# Editing a nanobody against a clostridial amidase

The starting design was a 116-residue nanobody (VHH), modelled against an N-acetylmuramoyl-L-alanine amidase from Clostridiaceae, possibly just one domain of the enzyme. It lay with CDR2 and the adjoining framework along a target strand, while CDR1 and CDR3 reached a nearby loop. All structures here were computed, and effects on binding were estimated from those models rather than measured.

Target sequence: MTGWQTIDGVKYSFSSTGVLQDGWVQDGGNWRFYSGNKPLTGWWSIGGGDAKKTYYFDPYGNMTAGKWLQIDGQWYYFNADGALARSVRIDGYEVDEHGVRKSK

Starting nanobody: EVQLQASGGGLVQAGGSLRLSCAASRSVSSMFRLGWYRQAPGKQRELVASIYSSGITIYPDSVKGRFAISRDNAENTVYLQMNSLKPEDTAVYYCNTRDLDGREFWGQGTQVTVSS

Structure prediction before any mutation:
Amino acid sequence: MTGWQTIDGVKYSFSSTGVLQDGWVQDGGNWRFYSGNKPLTGWWSIGGGDAKKTYYFDPYGNMTAGKWLQIDGQWYYFNADGALARSVRIDGYEVDEHGVRKSK
Amino acid sequence: EVQLQASGGGLVQAGGSLRLSCAASRSVSSMFRLGWYRQAPGKQRELVASIYSSGITIYPDSVKGRFAISRDNAENTVYLQMNSLKPEDTAVYYCNTRDLDGREFWGQGTQVTVSS
């Protein structure tokens, strides 16, 4: 199998030689990160050293990007590349070092 | 054909540290991905750290800031440094690698038990 394949309702990405791929994969307008045969879901830190960034993937594996999202009662902003915003002001709100939106 | 041997588990008190080691029979620098998984009784196996050939690492939020994966190419070994251990980290820990052809290899598990 090569490219994207649906097996039992789950999408897999395959190399040109038919081997499952790991890492970032784009499907339509959505990015996912695969580890083995499954996309990551929930909160993950991805990157090397000081370039490490925090991401959130929905239950379908879709990376949150370019928007605010409420997770477990707290508001977070994810930049267009999917990275969690920290220690910054977005749309007039302060976002702390953990990415949590503060009251104005 | 990669053989993996995980070691370094044991009993430790909460707040303590352990370093797991996974010795590989082939150069770890030639692997696409090296990883550590854990499985607690009655739970599904979960990824706790991976390091890619590019040097990129990934961690779930549950271990972020406490666990660190690293590799030592000279010793053909991958490590998991576990700090600030909690009882919920109790599990059998497995190392895993994927080579450049996409083949996956698993080591035997090592038990980590964290007492309160």

Residues are numbered sequentially along each chain, not by an antibody convention. The binder's T57, Y59 and D61 formed backbone hydrogen bonds with the target's G47, S45 and W43, respectively. Binder I58 rested against target F33, W44 and I46, and the framework's L47 and P60 also leaned on W44. At the loop, the binder's F32, R33, Y52 and R98 gathered around target D22, with both arginines forming salt bridges to it.

Each variant was compared with the parent sequence, meaning the best design up to that point.

## T57E/R98Y

The first variant, T57E in CDR2 with R98Y in CDR3, was predicted to improve binding and became the parent sequence. Binder E57 kept the backbone bond to target G47. It gave up threonine's additional hydrogen bond to that residue, but its longer, acidic side chain formed a salt bridge with target K52. Binder Y98 made no lasting contact, whereas the arginine had engaged target D22 and the backbone of L20.

Elsewhere, binder R33 and K64 gained hydrogen bonds to target S35 and T54, respectively, and binder Y59 settled against target K52. The new charge pair was a plausible benefit, but neither edit could be credited alone.

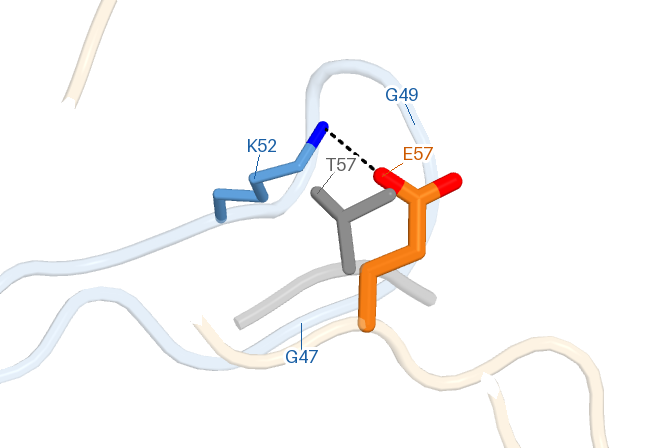
T57E is shown with the old side chain in gray, the new one in orange, and target G47, G49 and K52 in blue. Here and below, any dashes link polar atoms that lie close in one sampled model; the text counts only contacts that most of the models share.

## S30R/E57P

With S30R and E57P, predicted affinity fell sharply, and the parent sequence stayed. Binder S30, in CDR1, had no stable contact to lose, while E57 had been bonded to target G47 and K52. The variant could not be placed reliably, so its contacts were unknown. Proline has no charge and restricts the backbone, which made it the likelier culprit, although this pair could not establish that.

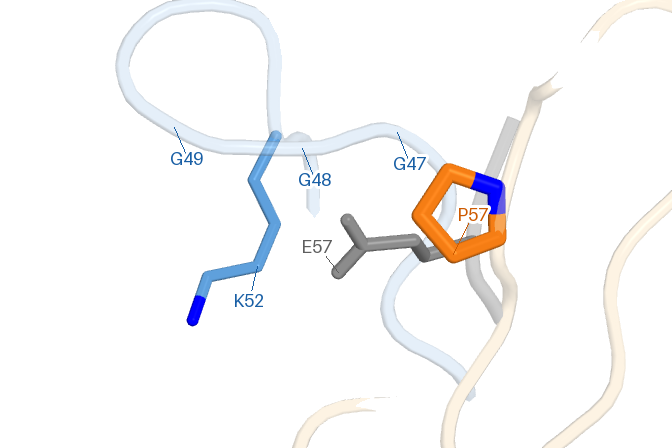
E57P is shown near target G47, G48, G49 and K52.

## G55V

G55V ranked worse and was dropped. This CDR2 position only grazed target G48, whether it held glycine or valine, so the contacts did not explain the loss. A β-branched side chain may have suited the local shape of the loop poorly.

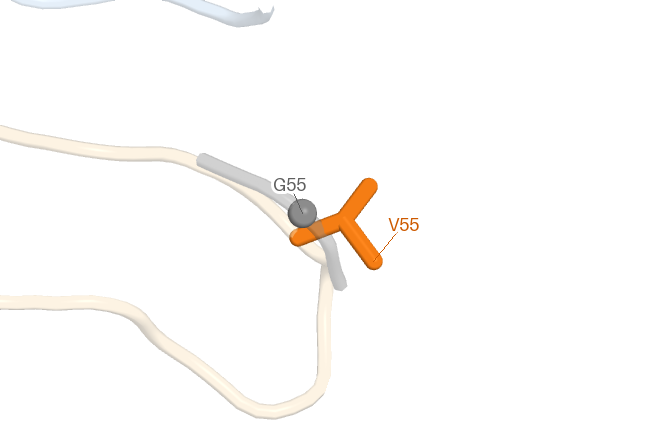
G55V is shown with no target residue near enough to draw.

## Y52L/I58W

The CDR2 pair Y52L/I58W was expected to hurt binding severely and was not kept. In the parent sequence, binder Y52 hydrogen-bonded to target D22 and lay against both D22 and F33, while binder I58 fitted against target F33, W44 and I46. No trustworthy binding arrangement emerged for the variant. Leucine lacks tyrosine's ring and hydroxyl, and tryptophan needs much more room than isoleucine, so either edit could have disrupted the site.

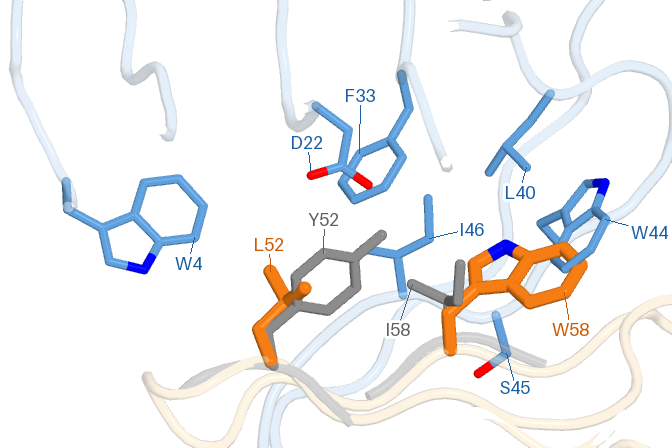
Y52L/I58W is laid onto the parent sequence's pose, with target D22, F33, W44 and I46 among the residues drawn.

## Y59L

Predicted affinity rose with Y59L, which was carried forward. Like tyrosine, the binder's leucine kept the backbone bond to target S45 and rested against target K52, whose long hydrocarbon stem can accommodate a nonpolar neighbour. Binder I58 lost contact with target W44, and binder K64 with target S45. An aromatic ring appeared unnecessary here, but the contacts gave no clear reason for the gain.

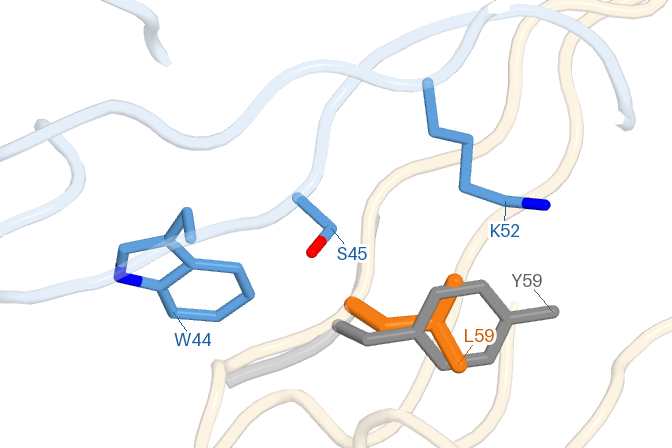
Y59L is shown beside target W44, S45 and K52.

## R33K

R33K, in CDR1, was expected to enhance affinity and joined the parent sequence. Lysine reproduced arginine's interactions, lying against target D22, forming a salt bridge with it and hydrogen-bonding to target S35. A contact between binder F32 and target S13 disappeared. The compact ammonium group may have fitted between the acid and the serine more easily than a broad guanidinium group, though the contacts themselves did not distinguish the two.

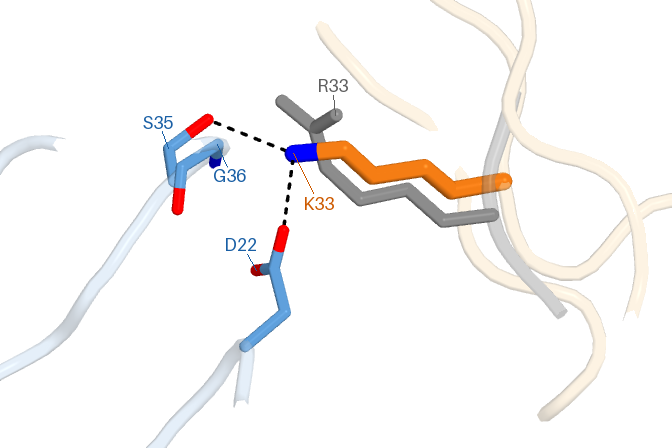
R33K is shown with target D22, S35 and G36.

## K33H/G55Y

Combining K33H with G55Y ranked far worse, leaving the parent sequence in place. The model gave no dependable placement for this variant. Histidine is shorter than lysine and mostly uncharged at neutral pH, making it an unlikely substitute in the salt bridge to target D22. Tyrosine added a large ring where binder G55 had only skimmed target G47 and G48. Their separate effects could not be resolved.

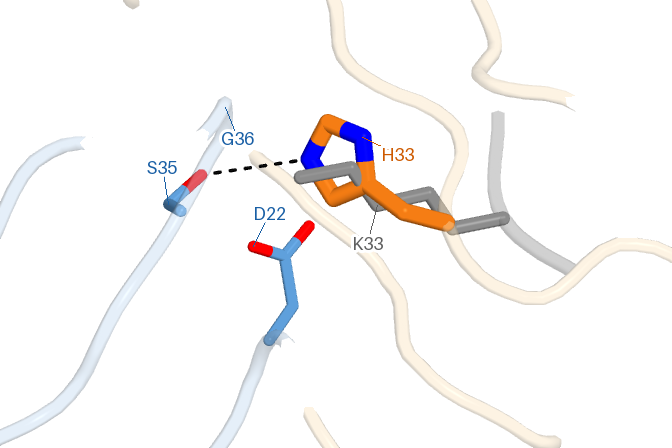
K33H is shown in relation to target D22, S35 and G36.

## L59Y

The reversion L59Y left predicted affinity about the same, so leucine was retained. Binder Y59 made the same contacts with target S45 and K52, and binder I58 regained its contact with target W44. Leucine's earlier advantage had been seen with arginine at binder position 33 and did not recur with lysine there. The preference may therefore have been marginal or dependent on the surrounding sequence.

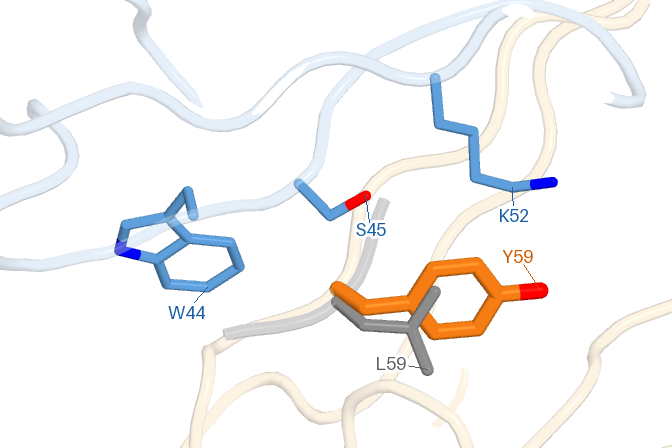
L59Y is shown next to target W44, S45 and K52.

## M31L/L100R

M31L in CDR1 and L100R in CDR3 were together expected to help, and both entered the parent sequence. Neither position held a persistent contact with the target before or after editing. Binder Y98, however, gained a contact with target G36. An indirect adjustment of the loops was a possible explanation, with no way to tell which edit was responsible.

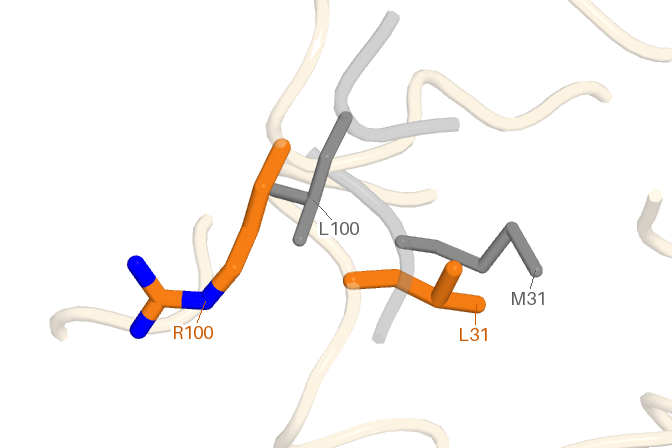
M31L/L100R is shown with no target residue within drawing distance.

## G55D

G55D ranked level with the parent sequence and was not adopted. The binder's aspartate brushed target G47 and G48 just as glycine had, and its charge found no partner. The position could thus accept a side chain, and the earlier penalty for valine may have reflected its branching or nonpolar character.

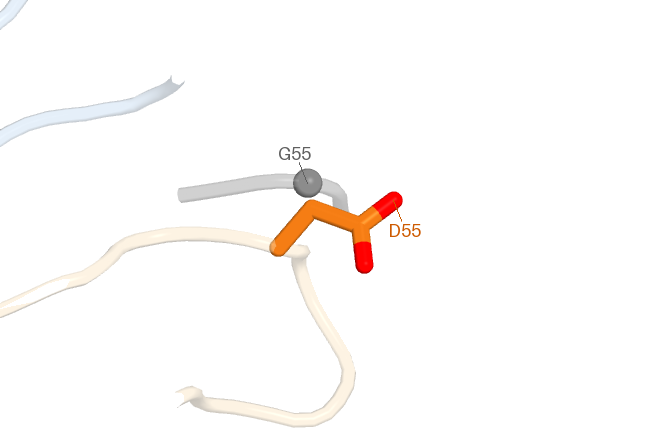
G55D is shown without target residues, as none lies close enough.

## I56L

No real change in binding was predicted for I56L, and isoleucine stayed. At this CDR2 position, isoleucine touched target G47, while leucine also reached target F33 and I46. Moving the branch point seemingly let the side chain extend toward the hydrophobic patch, but the wider contact did not translate into a better ranking.

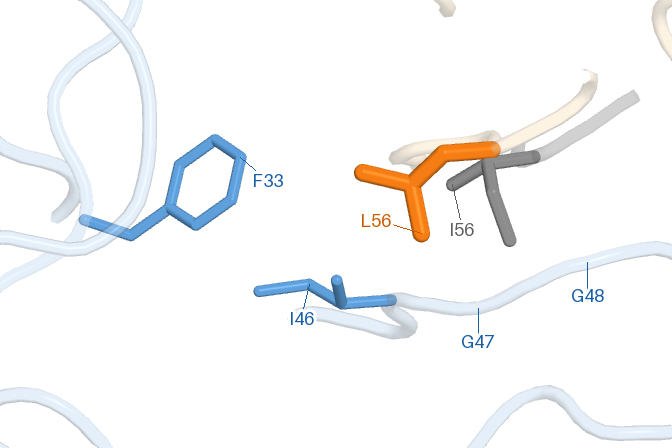
I56L is shown with target F33, I46, G47 and G48.

## K33H/I58L

K33H/I58L was predicted to impair binding and was set aside. Binder H33 lost lysine's salt bridge to target D22 and its hydrogen bond to S35, keeping only a glancing touch on the serine. Binder L58 retained contact with target F33 and I46 and added L40 and W44. Binder Y98 also came against target D22, hydrogen-bonding to it and to the backbone of G36.

These additions did not compensate. Loss of the positive charge was a reasonable suspect, since both variants carrying H33 ranked worse, but histidine was never tested alone.

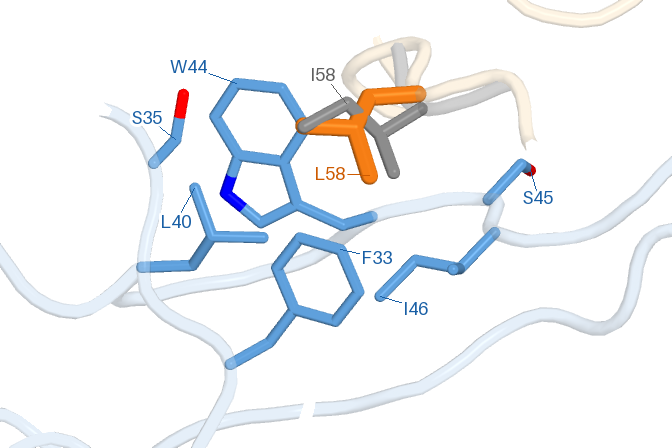
I58L is shown among target F33, S35, L40, W44, S45 and I46.

## E57P

On its own, E57P caused a large drop in predicted affinity and was discarded. Binder P57 kept a backbone bond to target G47 and lay against G47 and G48, but the salt bridge to target K52 vanished. Its neighbours suffered too: binder I56 lost contact with target G47, and binder L59 with target K52.

Threonine had also lacked the salt bridge, so proline's rigid ring probably added to the damage by disturbing this stretch of CDR2. The result suggested that E57P could account for the earlier loss with S30R/E57P.

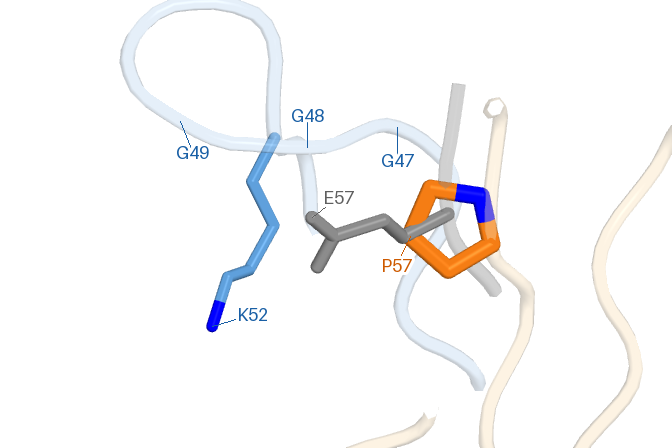
E57P is shown alongside target G47, G48, G49 and K52.

## L59R

L59R was expected to reduce affinity, and the parent sequence was unchanged. The backbone bond to target S45 survived, but the binder's arginine no longer rested on target K52 as leucine and tyrosine had. Repulsion between the two positive side chains was a likely cause.

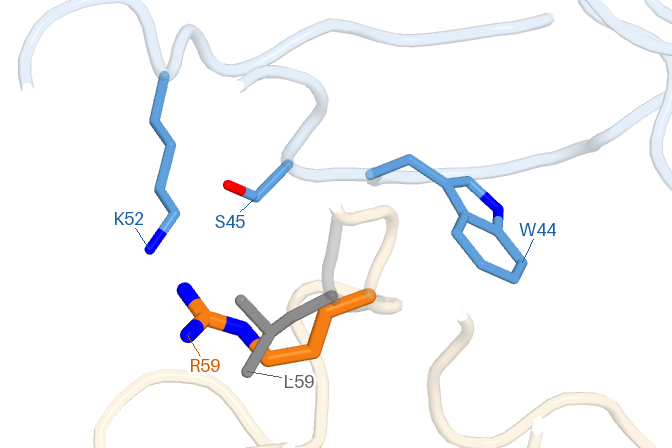
L59R is shown near target W44, S45 and K52.

## Y52T

Y52T ranked much worse and was not carried forward. Binder Y52 had spanned target D22 and F33 and hydrogen-bonded to the aspartate, whereas threonine made no sustained contact. Binder K33 also ceased to lie closely against target D22. Threonine has a hydroxyl, but apparently lacked the reach and aromatic surface this site favored, an interpretation consistent with the earlier variant containing Y52L.

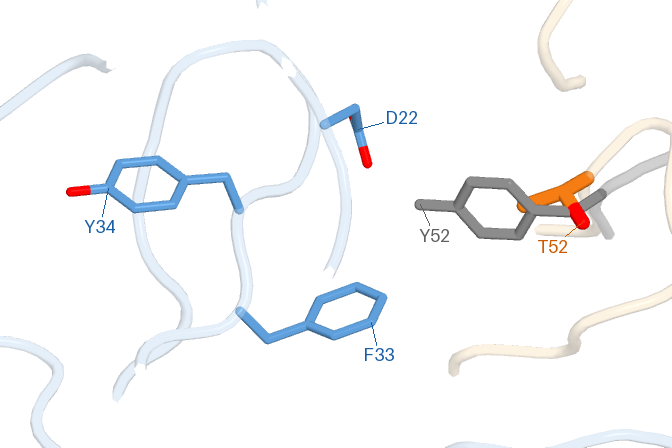
Y52T is shown with target D22, F33 and Y34.

## F32D/Y98F

Predicted affinity fell with F32D/Y98F, so neither edit was kept. Binder F32 had covered target L20 and D22, while aspartate only just reached L20. Binder F98 kept tyrosine's contact with target L20 but lost the one with G36. Replacing a nonpolar ring with an acid near target D22 seemed the less suitable change, although the missing hydroxyl at binder position 98 could also have mattered.

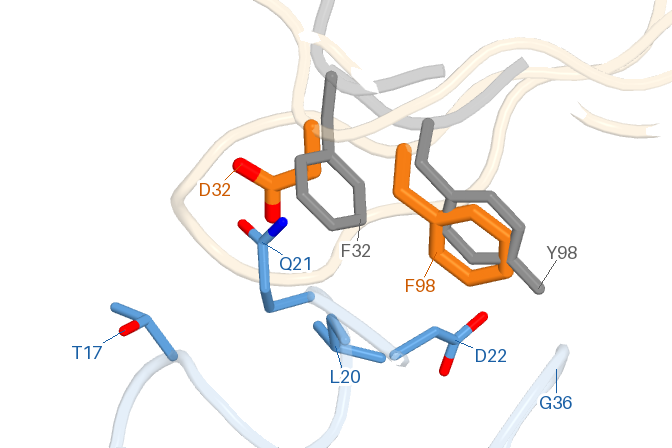
F32D/Y98F is shown with target T17, L20, Q21, D22 and G36.

## The resulting design

The best design overall carried M31L/R33K/T57E/Y59L/R98Y/L100R. It ranked far better than the start and had a confidently predicted interface, though whether it really binds is unknown.

Final nanobody: EVQLQASGGGLVQAGGSLRLSCAASRSVSSLFKLGWYRQAPGKQRELVASIYSSGIEILPDSVKGRFAISRDNAENTVYLQMNSLKPEDTAVYYCNTYDRDGREFWGQGTQVTVSS

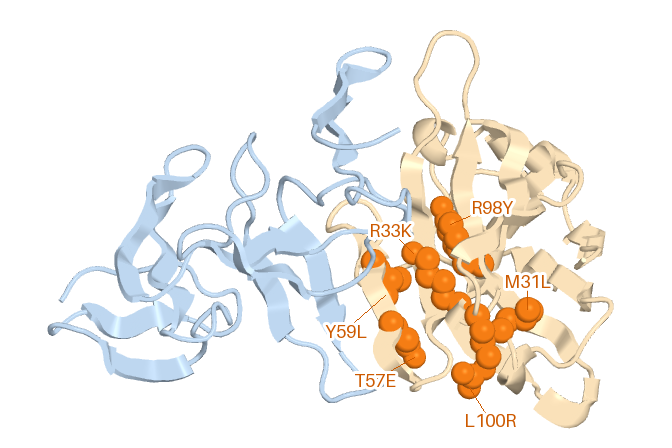
The final complex is shown with the target in pale blue, the binder in pale orange, and side chains that differ from the start as orange spheres.

## What this target wants from a binder

Around target D22, the predictions favored a positive side chain at binder position 33, with lysine ahead of arginine. They also favored tyrosine at binder position 52, linking target D22 and F33. The binder's aromatic F32 and Y98 covered target L20, although their individual contributions were not isolated.

Along the strand, the favored designs kept backbone bonds from binder positions 57, 59 and 61 to target G47, S45 and W43. Binder I58 supplied a medium-sized hydrophobic side chain for target F33 and I46, while binder L47 and P60 covered target W44. Target K52 was well matched by glutamate at binder position 57 and leucine or tyrosine at 59. Binder position 56 accepted isoleucine or leucine, and 55 accepted glycine or aspartate.

The predictions argued most strongly against proline at binder position 57 and threonine at 52, and also against arginine at 59 and valine at 55. Histidine at 33, aspartate at 32, leucine at 52, tyrosine at 55 and tryptophan at 58 were suspect, but only from paired edits. Overall, the models favored preserving the backbone pairing and complementing target D22 and K52 over simply adding contacts.